# Designing an antibody against a Chelativorans DUF982 protein

The target is a DUF982 domain-containing protein from Chelativorans, its residues written without a prefix: MKEKRWSEKVSVQGEGDIIFDIVSVRQAAEFLILHWPEAHSGSWKHVHAQTACLDVLEGKRDAEDARRAFLEAAEEAGILSS

The starting antibody Fv has heavy (H:) and light (L:) chains, each numbered sequentially: VH: QVQLQESGPGLVKPSETLSLTCTVSGGSEKSSSVDWGWIRQPPGKGLEWIGSIYTRGNTNYNPSLKSRVTISVDTSKNQFSLKMNSMTAADTAVYYCARRQVEIRLKGGTTTFQLKEYWGQGTLVTVSS VL: QSALTQPPSVSGAPGQRVAISCTGSSANLGAGGSVHWYQQLPRTAPKLLIYGSSSRRSGVPDRFSGSQSGTSASLVITGLQPEDEADYFCQSADDILEAKVFGTGTKVTVL

The two are predicted to dock like this:
């Protein structure tokens, strides 16, 4: 019931060009709900990533599934920092 | 307590456009992801999702209806609306609005997530000459 | 269009156990789409009972439980009571359609 860390960080750009290193499903869920860019808020991939994160936090799904969903949503939103 | 109420005409002629409004009272969107949806149910039958809109965000539509549906939101009035073109008898149904919300709460230094969902009472729309 | 199939009806006497299946596909339940369960009392709007496969909404009695495995999910009602007589619908996301899909619905009758 903790952080549900995943294997490899995902770096995303937030407001003000600040880079966030997301290392856990909890951090991903917070970013998806509080900090997602409006232009892509509510896209199918954004909603899917939120659901995947919540399922993991409730012990129903593997953390790497949520990481994959988060990466896909972040790529769509153009916020991956590479 | 969040309350949702559908309003609009109960009778629509074939080929015309249905226009419905959902008015929301109460509640807060702070620290939340909020999804506003329209769902319909033909009399005696099952539920069909029409589409959903995020506050200040994207809209998702049922592919079978997408070509004739528009959902919009007016946050200043706490209202969101459905327009559906080219109505036929097959579109006769009870139309519901709904709000789904995932809220972040901090309790004892731990972040938790709470899902809340609210539905209107529904409004019957009959498509008839 | 019903991507999720449920039995049309189930029945039980007060105190008994009933189970409602929800069968989907690789596009929805099989792709990690969590199932939600709704109760619809006669002439009322649906109410969310179970979200995320097995999580009860606040205020829902613990005699309602949900589970999900593979492309199938189940809602179980134990200690069946007269007020449980209603229609029950499952709902999930479908990644191919990019849509929310509801099950065909199950009428629970309390004998």
């Amino acid at each position: 019931m903790k952080e549900k860390r995943w294997s490899e960080k995902v770096s995303v750009q937030g407001e003000g060009d600040i880079i966030f290193d997301i290392v856990s499903v909890r951090q991903a869920a917070e970013f998806l709900i509080l900090h997602w860019p409006e232009a892509h808020s509510g896209s199918w991939k954004h909603v899917h990533a939120q659901t995947a994160c919540l399922d993991v936090l409730e012990g129903k799904r593997d953390a790497e599934d949520a990481r994959r969903a988060f990466l896909e949503a972040a790529e769509e939103a153009g916020i991956l920092s590479s | 307590q969040v309350q949702l109420q559908e309003s609009g005409p109960g009778l629509v002629k074939p080929s015309e456009t249905l226009s419905l409004t959902c008015t929301v009272s109460g509640g807060s969107e702070k620290s939340s992801s909020v999804d506003w949806g329209w769902i319909r149910q033909p009399p005696g039958k099952g539920l069909e999702w029409i589409g959903s809109i995020y506050t200040r965000g994207n809209t998702n539509y049922n592919p079978s209806l997408k070509s004739r549906v528009t959902i919009s939101v007016d946050t200043s009035k706490n209202q969101f609306s459905l327009k559906m073109n080219s109505m036929t008898a097959a579109d006769t149904a009870v139309y519901y609005c709904a709000r789904r919300q995932v809220e972040i709460r901090l309790k004892g230094g731990t972040t938790t997530f709470q899902l809340k969902e609210y539905w209107g009472q529904g409004t019957l729309v009959t498509v008839s000459s | 269009q019903s991507a999720l199939t449920q039995p049309p009806s189930v029945s039980g006497a007060p105190g008994q156990r009933v189970a409602i299946s929800c069968t989907g596909s690789s596009a929805n339940l099989g792709a990690g789409g969590s199932v939600h369960w709704y109760q619809q009392l006669p002439r009322t709007a649906p109410k969310l009972l179970i979200y995320g496969s097995s999580s009860r909404r606040s205020g829902v009695p613990d005699r309602f439980s949900g589970s999900q495995s593979g492309t199938s999910a189940s809602l179980v009602i134990t200690g069946l009571q007269p007020e449980d007589e209603a229609d029950y619908f499952c709902q999930s996301a479908d990644d191919i359609l990019e849509a929310k899909v509801f099950g065909t619905g199950t009428k629970v009758t309390v004998l």

Every structure and binding outcome here is computed, not measured.

## Step 1

Problem: What happens with H:G57→A in CDR-H2 and H:T111→Y in CDR-H3?

Solution: The pair comes out far behind the starting design in the prediction. H:G57 lay at the edge of E38 and S41, while H:T111 hydrogen-bonded to E30 and, through its backbone, R26. The variant cannot be placed reliably, so contacts cannot show which larger residue is responsible.

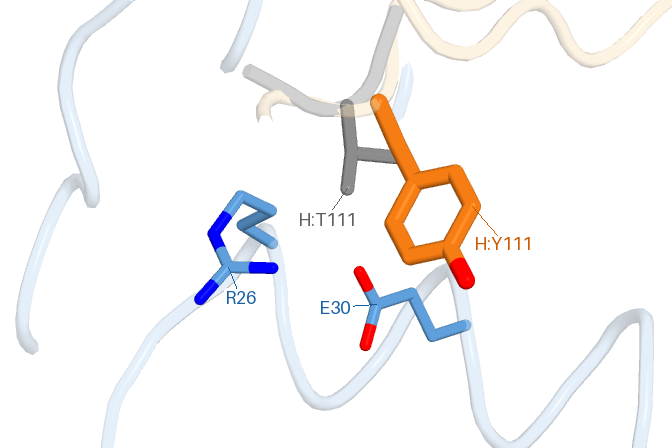
H:T111→Y near R26 and E30, with the old side chain gray, the new one orange and target residues blue. These views use one predicted model apiece and draw its polar contacts as dashes; some don't hold up in repeat predictions, and the text doesn't count them.

## Step 2

Problem: How does H:R56→S in CDR-H2 fare?

Solution: It falls behind in the prediction. Serine hydrogen-bonds to the backbone of S41 but gives up arginine's salt bridge with E38, and H:N58 loses its backbone-to-backbone bond with S41. The new bond apparently cannot cover those losses.

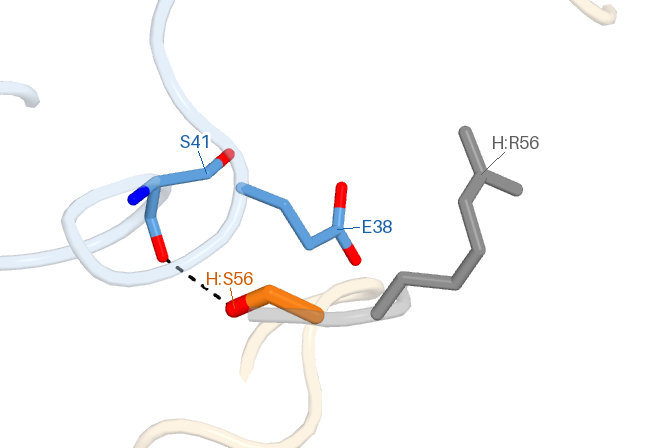
H:R56→S beside E38 and S41.

## Step 3

Problem: What about H:Y54→H in CDR-H2, H:V102→F in CDR-H3 and L:G33→Y in CDR-L1?

Solution: The trio comes out ahead in the prediction and becomes the incumbent, the design to build on. H:H54 stays against S41 and G42 but loses tyrosine's contact with H46 and bond to Q50. H:F102 trades valine's L54 contact for I33, V47, Q50 and T51. L:Y33 rests against W44 and H48, where glycine made no lasting contact.

The added aromatic surface may outweigh the loss of the H:R56 salt bridge and the H:T111 bond to E30, though no substitution can be credited alone.

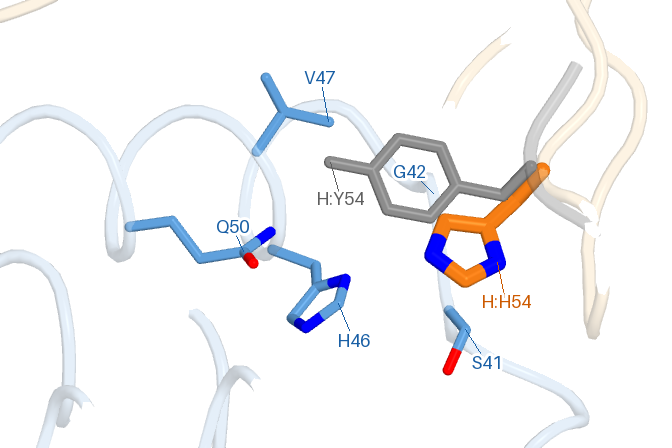
H:Y54→H with S41, G42, H46 and Q50.

## Step 4

Problem: What follows from H:F113→W in CDR-H3 and L:S53→T in CDR-L2?

Solution: The prediction puts this pair behind the incumbent. Tryptophan keeps phenylalanine's hydrophobic partners A29, I33, L54 and L57 but loses R26 and E30, while H:S33 and H:F102 slip off I33. L:T53 loses serine's faint contact with D55 and R61. The bigger ring may displace its neighbours, but its effect is not isolated.

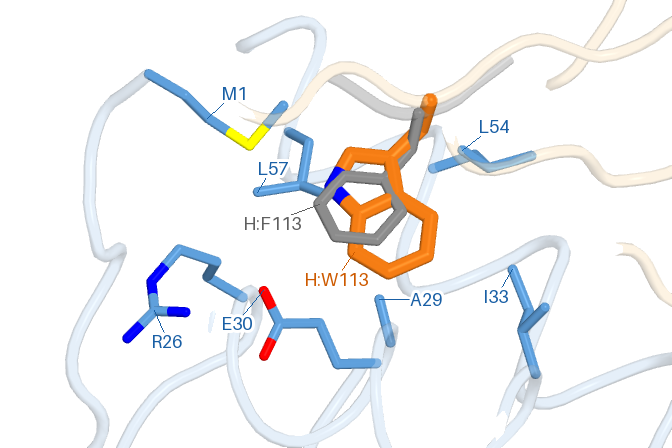
H:F113→W among A29, I33, L54 and L57.

## Step 5

Problem: How do H:T110→I and H:F113→A in CDR-H3 combine with L:Y33→F in CDR-L1?

Solution: Together they come out behind in the prediction. H:I110 sits more closely against M1, and L:F33 retains W44 and H48. H:A113, however, only grazes L54, L57 and E58. Uncovering the hydrophobic patch beneath the old ring is the likeliest cost.

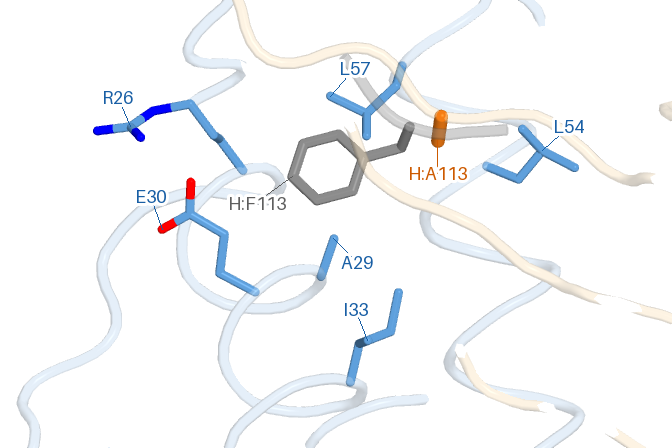
H:F113→A facing A29, I33, L54 and L57.

## Step 6

Problem: What does L:G52→L do in CDR-L2?

Solution: Leucine lands behind in the prediction. Where glycine skimmed T51 and D55, it meets L54 and bonds to K60 through its backbone. Elsewhere, H:S33 loses I33, H:F102 loses V47 and L:G32 loses its bond to H48, suggesting that the added bulk shifts the wider interface.

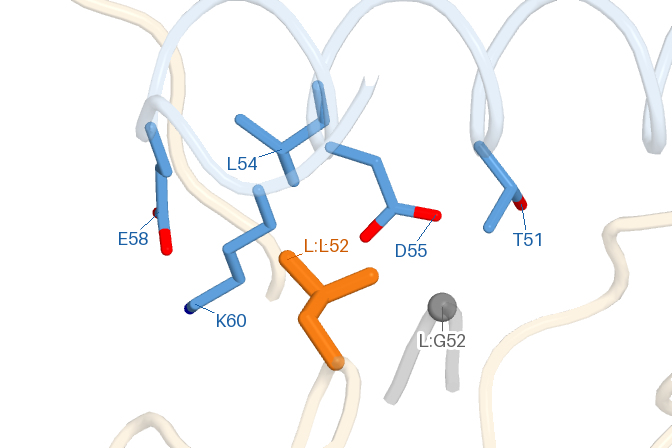
L:G52→L near T51, L54, D55 and K60.

## Step 7

Problem: What if CDR-H1 takes H:S33→L?

Solution: The design drops far behind in the prediction. Serine nestled against I33 and hydrogen-bonded to Q50, whereas the variant has no dependable bound arrangement. Leucine's side chain cannot make that bond and is probably too large here.

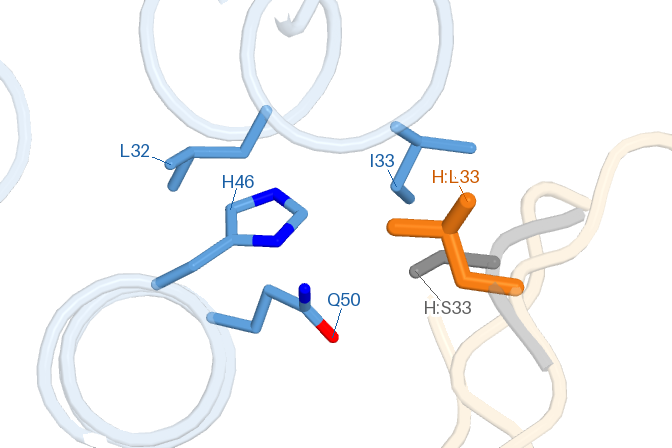
H:S33→L beside I33, H46 and Q50.

## Step 8

Problem: How does H:F113→E fare on its own?

Solution: Glutamate comes out far behind in the prediction. No trustworthy complex emerges, so its contacts are unknown. Placing a negative charge among A29, I33, L54 and L57 would plausibly strip it of water without offering a compensating partner.

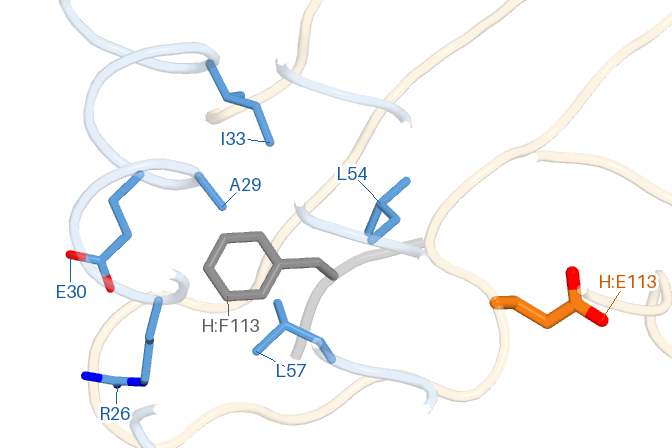
H:F113→E laid onto the earlier design's pose, with A29, I33, L54 and L57.

## Step 9

Problem: What about H:F113→T with L:S34→M in CDR-L1?

Solution: In the prediction, this pair ends up far behind. Of the ring's partners, threonine keeps only L54. Methionine replaces serine's hydrogen bond to R61 with packing against T51, D55 and R61. Lost hydrophobic coverage probably matters, although either substitution could contribute.

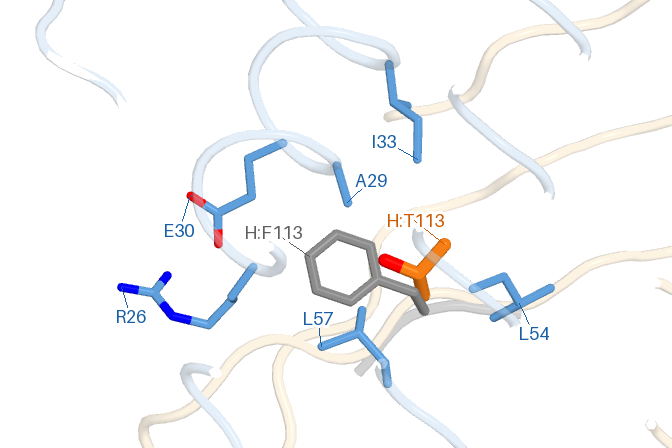
H:F113→T opposite A29, I33, L54 and L57.

## Step 10

Problem: What comes of H:E103→Y and H:Q114→R in CDR-H3, plus L:D95→Y in CDR-L3?

Solution: The combination falls far behind in the prediction. H:E103 only brushed I33, as L:D95 did K45, and neither tyrosine finds a stable partner. H:R114 remains at the fringe of L54. These marginal contacts do not explain so large a drop, though H:S33 and H:F102 also lose I33.

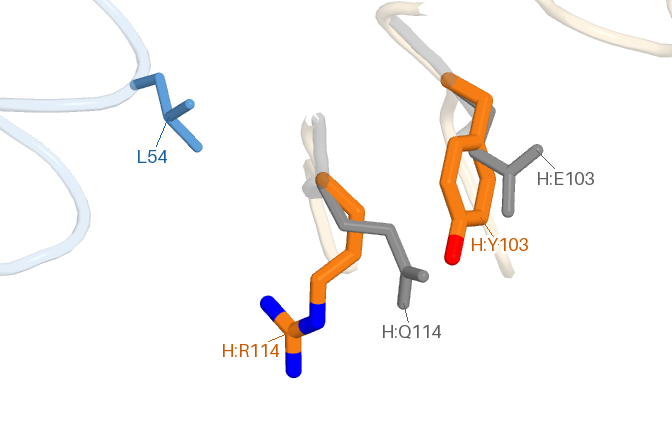
H:Q114→R and H:E103→Y, shown with L54.

## Step 11

Problem: How does CDR-H2 respond to H:G57→F and H:N60→D?

Solution: The prediction leaves the variant far behind. H:N60 bonded to the backbone of G42 and leaned on W44, while H:G57 lay near E38 and S41. The new complex is too uncertain to read. Aspartate's charge may be unwelcome, or the loop may need glycine, which would also fit step 1.

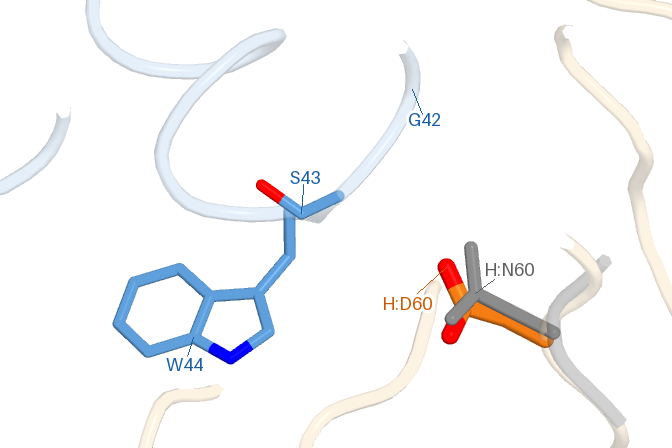
H:N60→D near G42, S43 and W44.

## Step 12

Problem: What does H:H54→Q do in CDR-H2?

Solution: Glutamine comes out behind in the prediction. It touches S41 and G42 as histidine did, and the H:R56 salt bridge with E38 returns, but framework residue H:W49 loses W44. The local contacts offer no clear explanation.

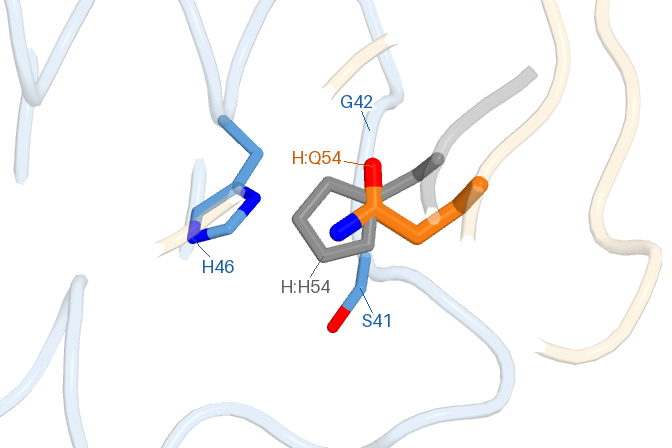
H:H54→Q with S41, G42 and H46.

## Step 13

Problem: What if CDR-H1 takes H:S31→R?

Solution: Arginine moves ahead in the prediction and joins the incumbent. Serine scarcely reached I33 and L34, whereas arginine lies against L34. No salt bridge appears, so the benefit probably comes from its longer reach.

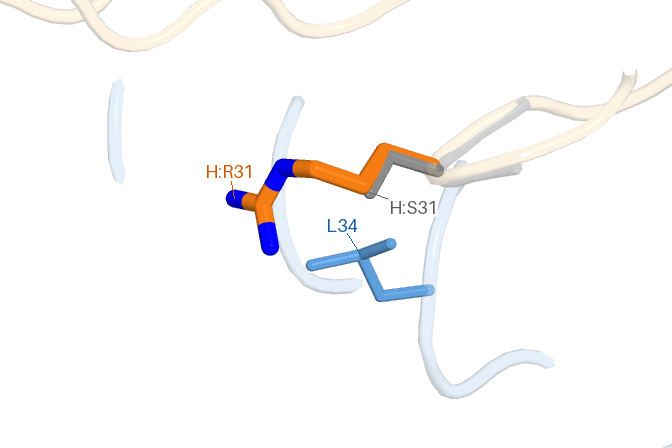
H:S31→R beside L34.

## Step 14

Problem: How does H:T111→L in CDR-H3 fare?

Solution: It slips behind the new incumbent in the prediction. Both residues make only glancing contact with M1 and E30. Farther away, L:Y33 and L:D95 gain polar interactions with K45, while L:S55 loses its bond to D55. These mixed changes leave the cause unclear.

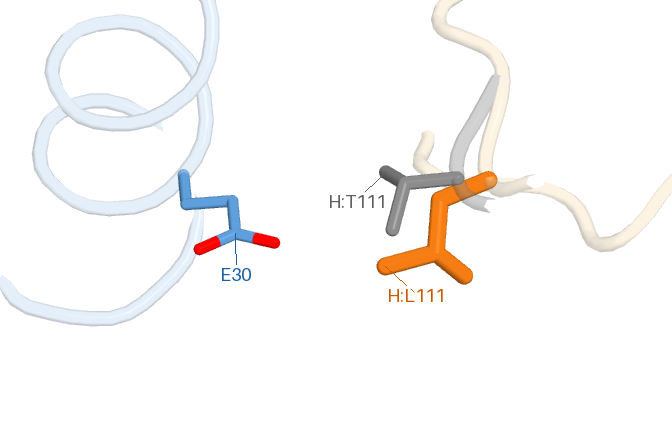
H:T111→L near E30.

## Step 15

Problem: What follows from H:I104→L in CDR-H3 and L:A93→L in CDR-L3?

Solution: The pair comes out far ahead in the prediction, and both substitutions are kept. H:L104 retains E30, I33 and L34, while L:L93 keeps alanine's W44 contact and extends to V47. H:T111 now rests on M1 with a backbone-to-backbone bond, although H:F102 releases I33 and V47. Better filling of the surface around W44 is a plausible reason, but the substitutions are not tested separately.

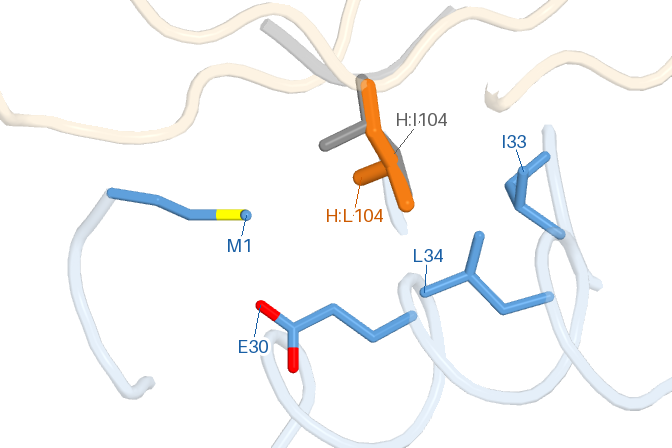
H:I104→L with M1, E30, I33 and L34.

## Step 16

Problem: What about H:F113→P with L:G32→I in CDR-L1?

Solution: The prediction places them behind the incumbent. Proline retains A29, L54 and L57 but loses the ring's contacts with M1, I33, Q50 and C53, and H:T111 detaches from M1. Isoleucine engages H48 and E72, where glycine only skirted H48 and R61. That added contact seems insufficient to offset the CDR-H3 losses.

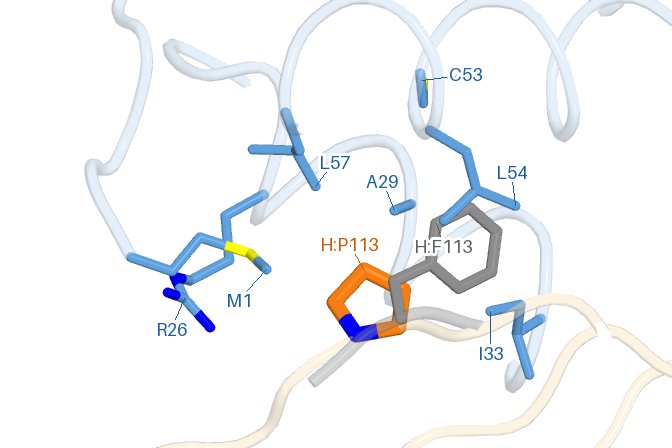
H:F113→P among M1, A29, I33, C53, L54 and L57.

## The resulting design

The best design is that of step 15, far ahead of the start in the prediction and with a confidently modelled interface. It carries H:S31→R, H:Y54→H, H:V102→F, H:I104→L, L:G33→Y and L:A93→L.

Its sequence is: VH: QVQLQESGPGLVKPSETLSLTCTVSGGSEKRSSVDWGWIRQPPGKGLEWIGSIHTRGNTNYNPSLKSRVTISVDTSKNQFSLKMNSMTAADTAVYYCARRQFELRLKGGTTTFQLKEYWGQGTLVTVSS VL: QSALTQPPSVSGAPGQRVAISCTGSSANLGAGYSVHWYQQLPRTAPKLLIYGSSSRRSGVPDRFSGSQSGTSASLVITGLQPEDEADYFCQSLDDILEAKVFGTGTKVTVL

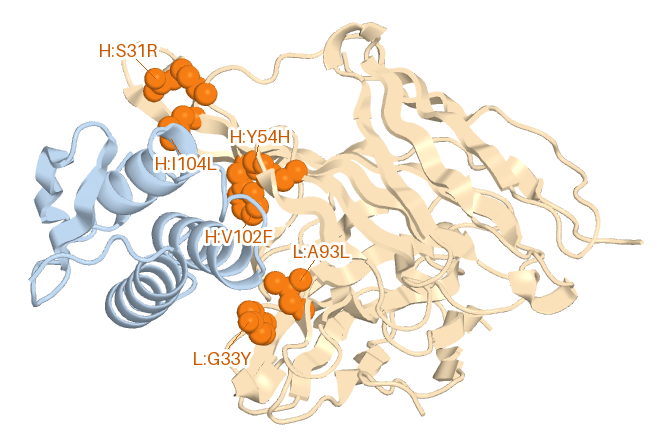
The final complex, with the target pale blue, the binder pale orange and side chains that differ from the start as orange spheres.

## What this target wants

The predictions favor well-fitted hydrophobic side chains on the target's helices. H:F113 covers A29, I33, L54 and L57, and every variant replacing it falls behind, though only glutamate is tested alone. H:L104 covers I33 and L34, H:F102 lies over Q50 and T51, and the long H:R31 reaches L34.

Around W44, they favor aromatic and aliphatic company from H:W49, L:Y33 and L:L93, the latter two supported only in combination with other substitutions. Compact polar residues suit the remaining anchors: H:S33 bonds to Q50, H:N58 and H:N60 bond to the backbone of S41 and G42, and histidine is preferred to glutamine at H:54.

The predictions argue against negative charge at H:113, leucine's bulk at H:33 or L:52, and shortening H:R56 to serine, at least in the starting design. More tentatively, they favor keeping H:G57 and H:T111. Extra bulk is favored where it reaches new target surface while leaving the main anchors in place.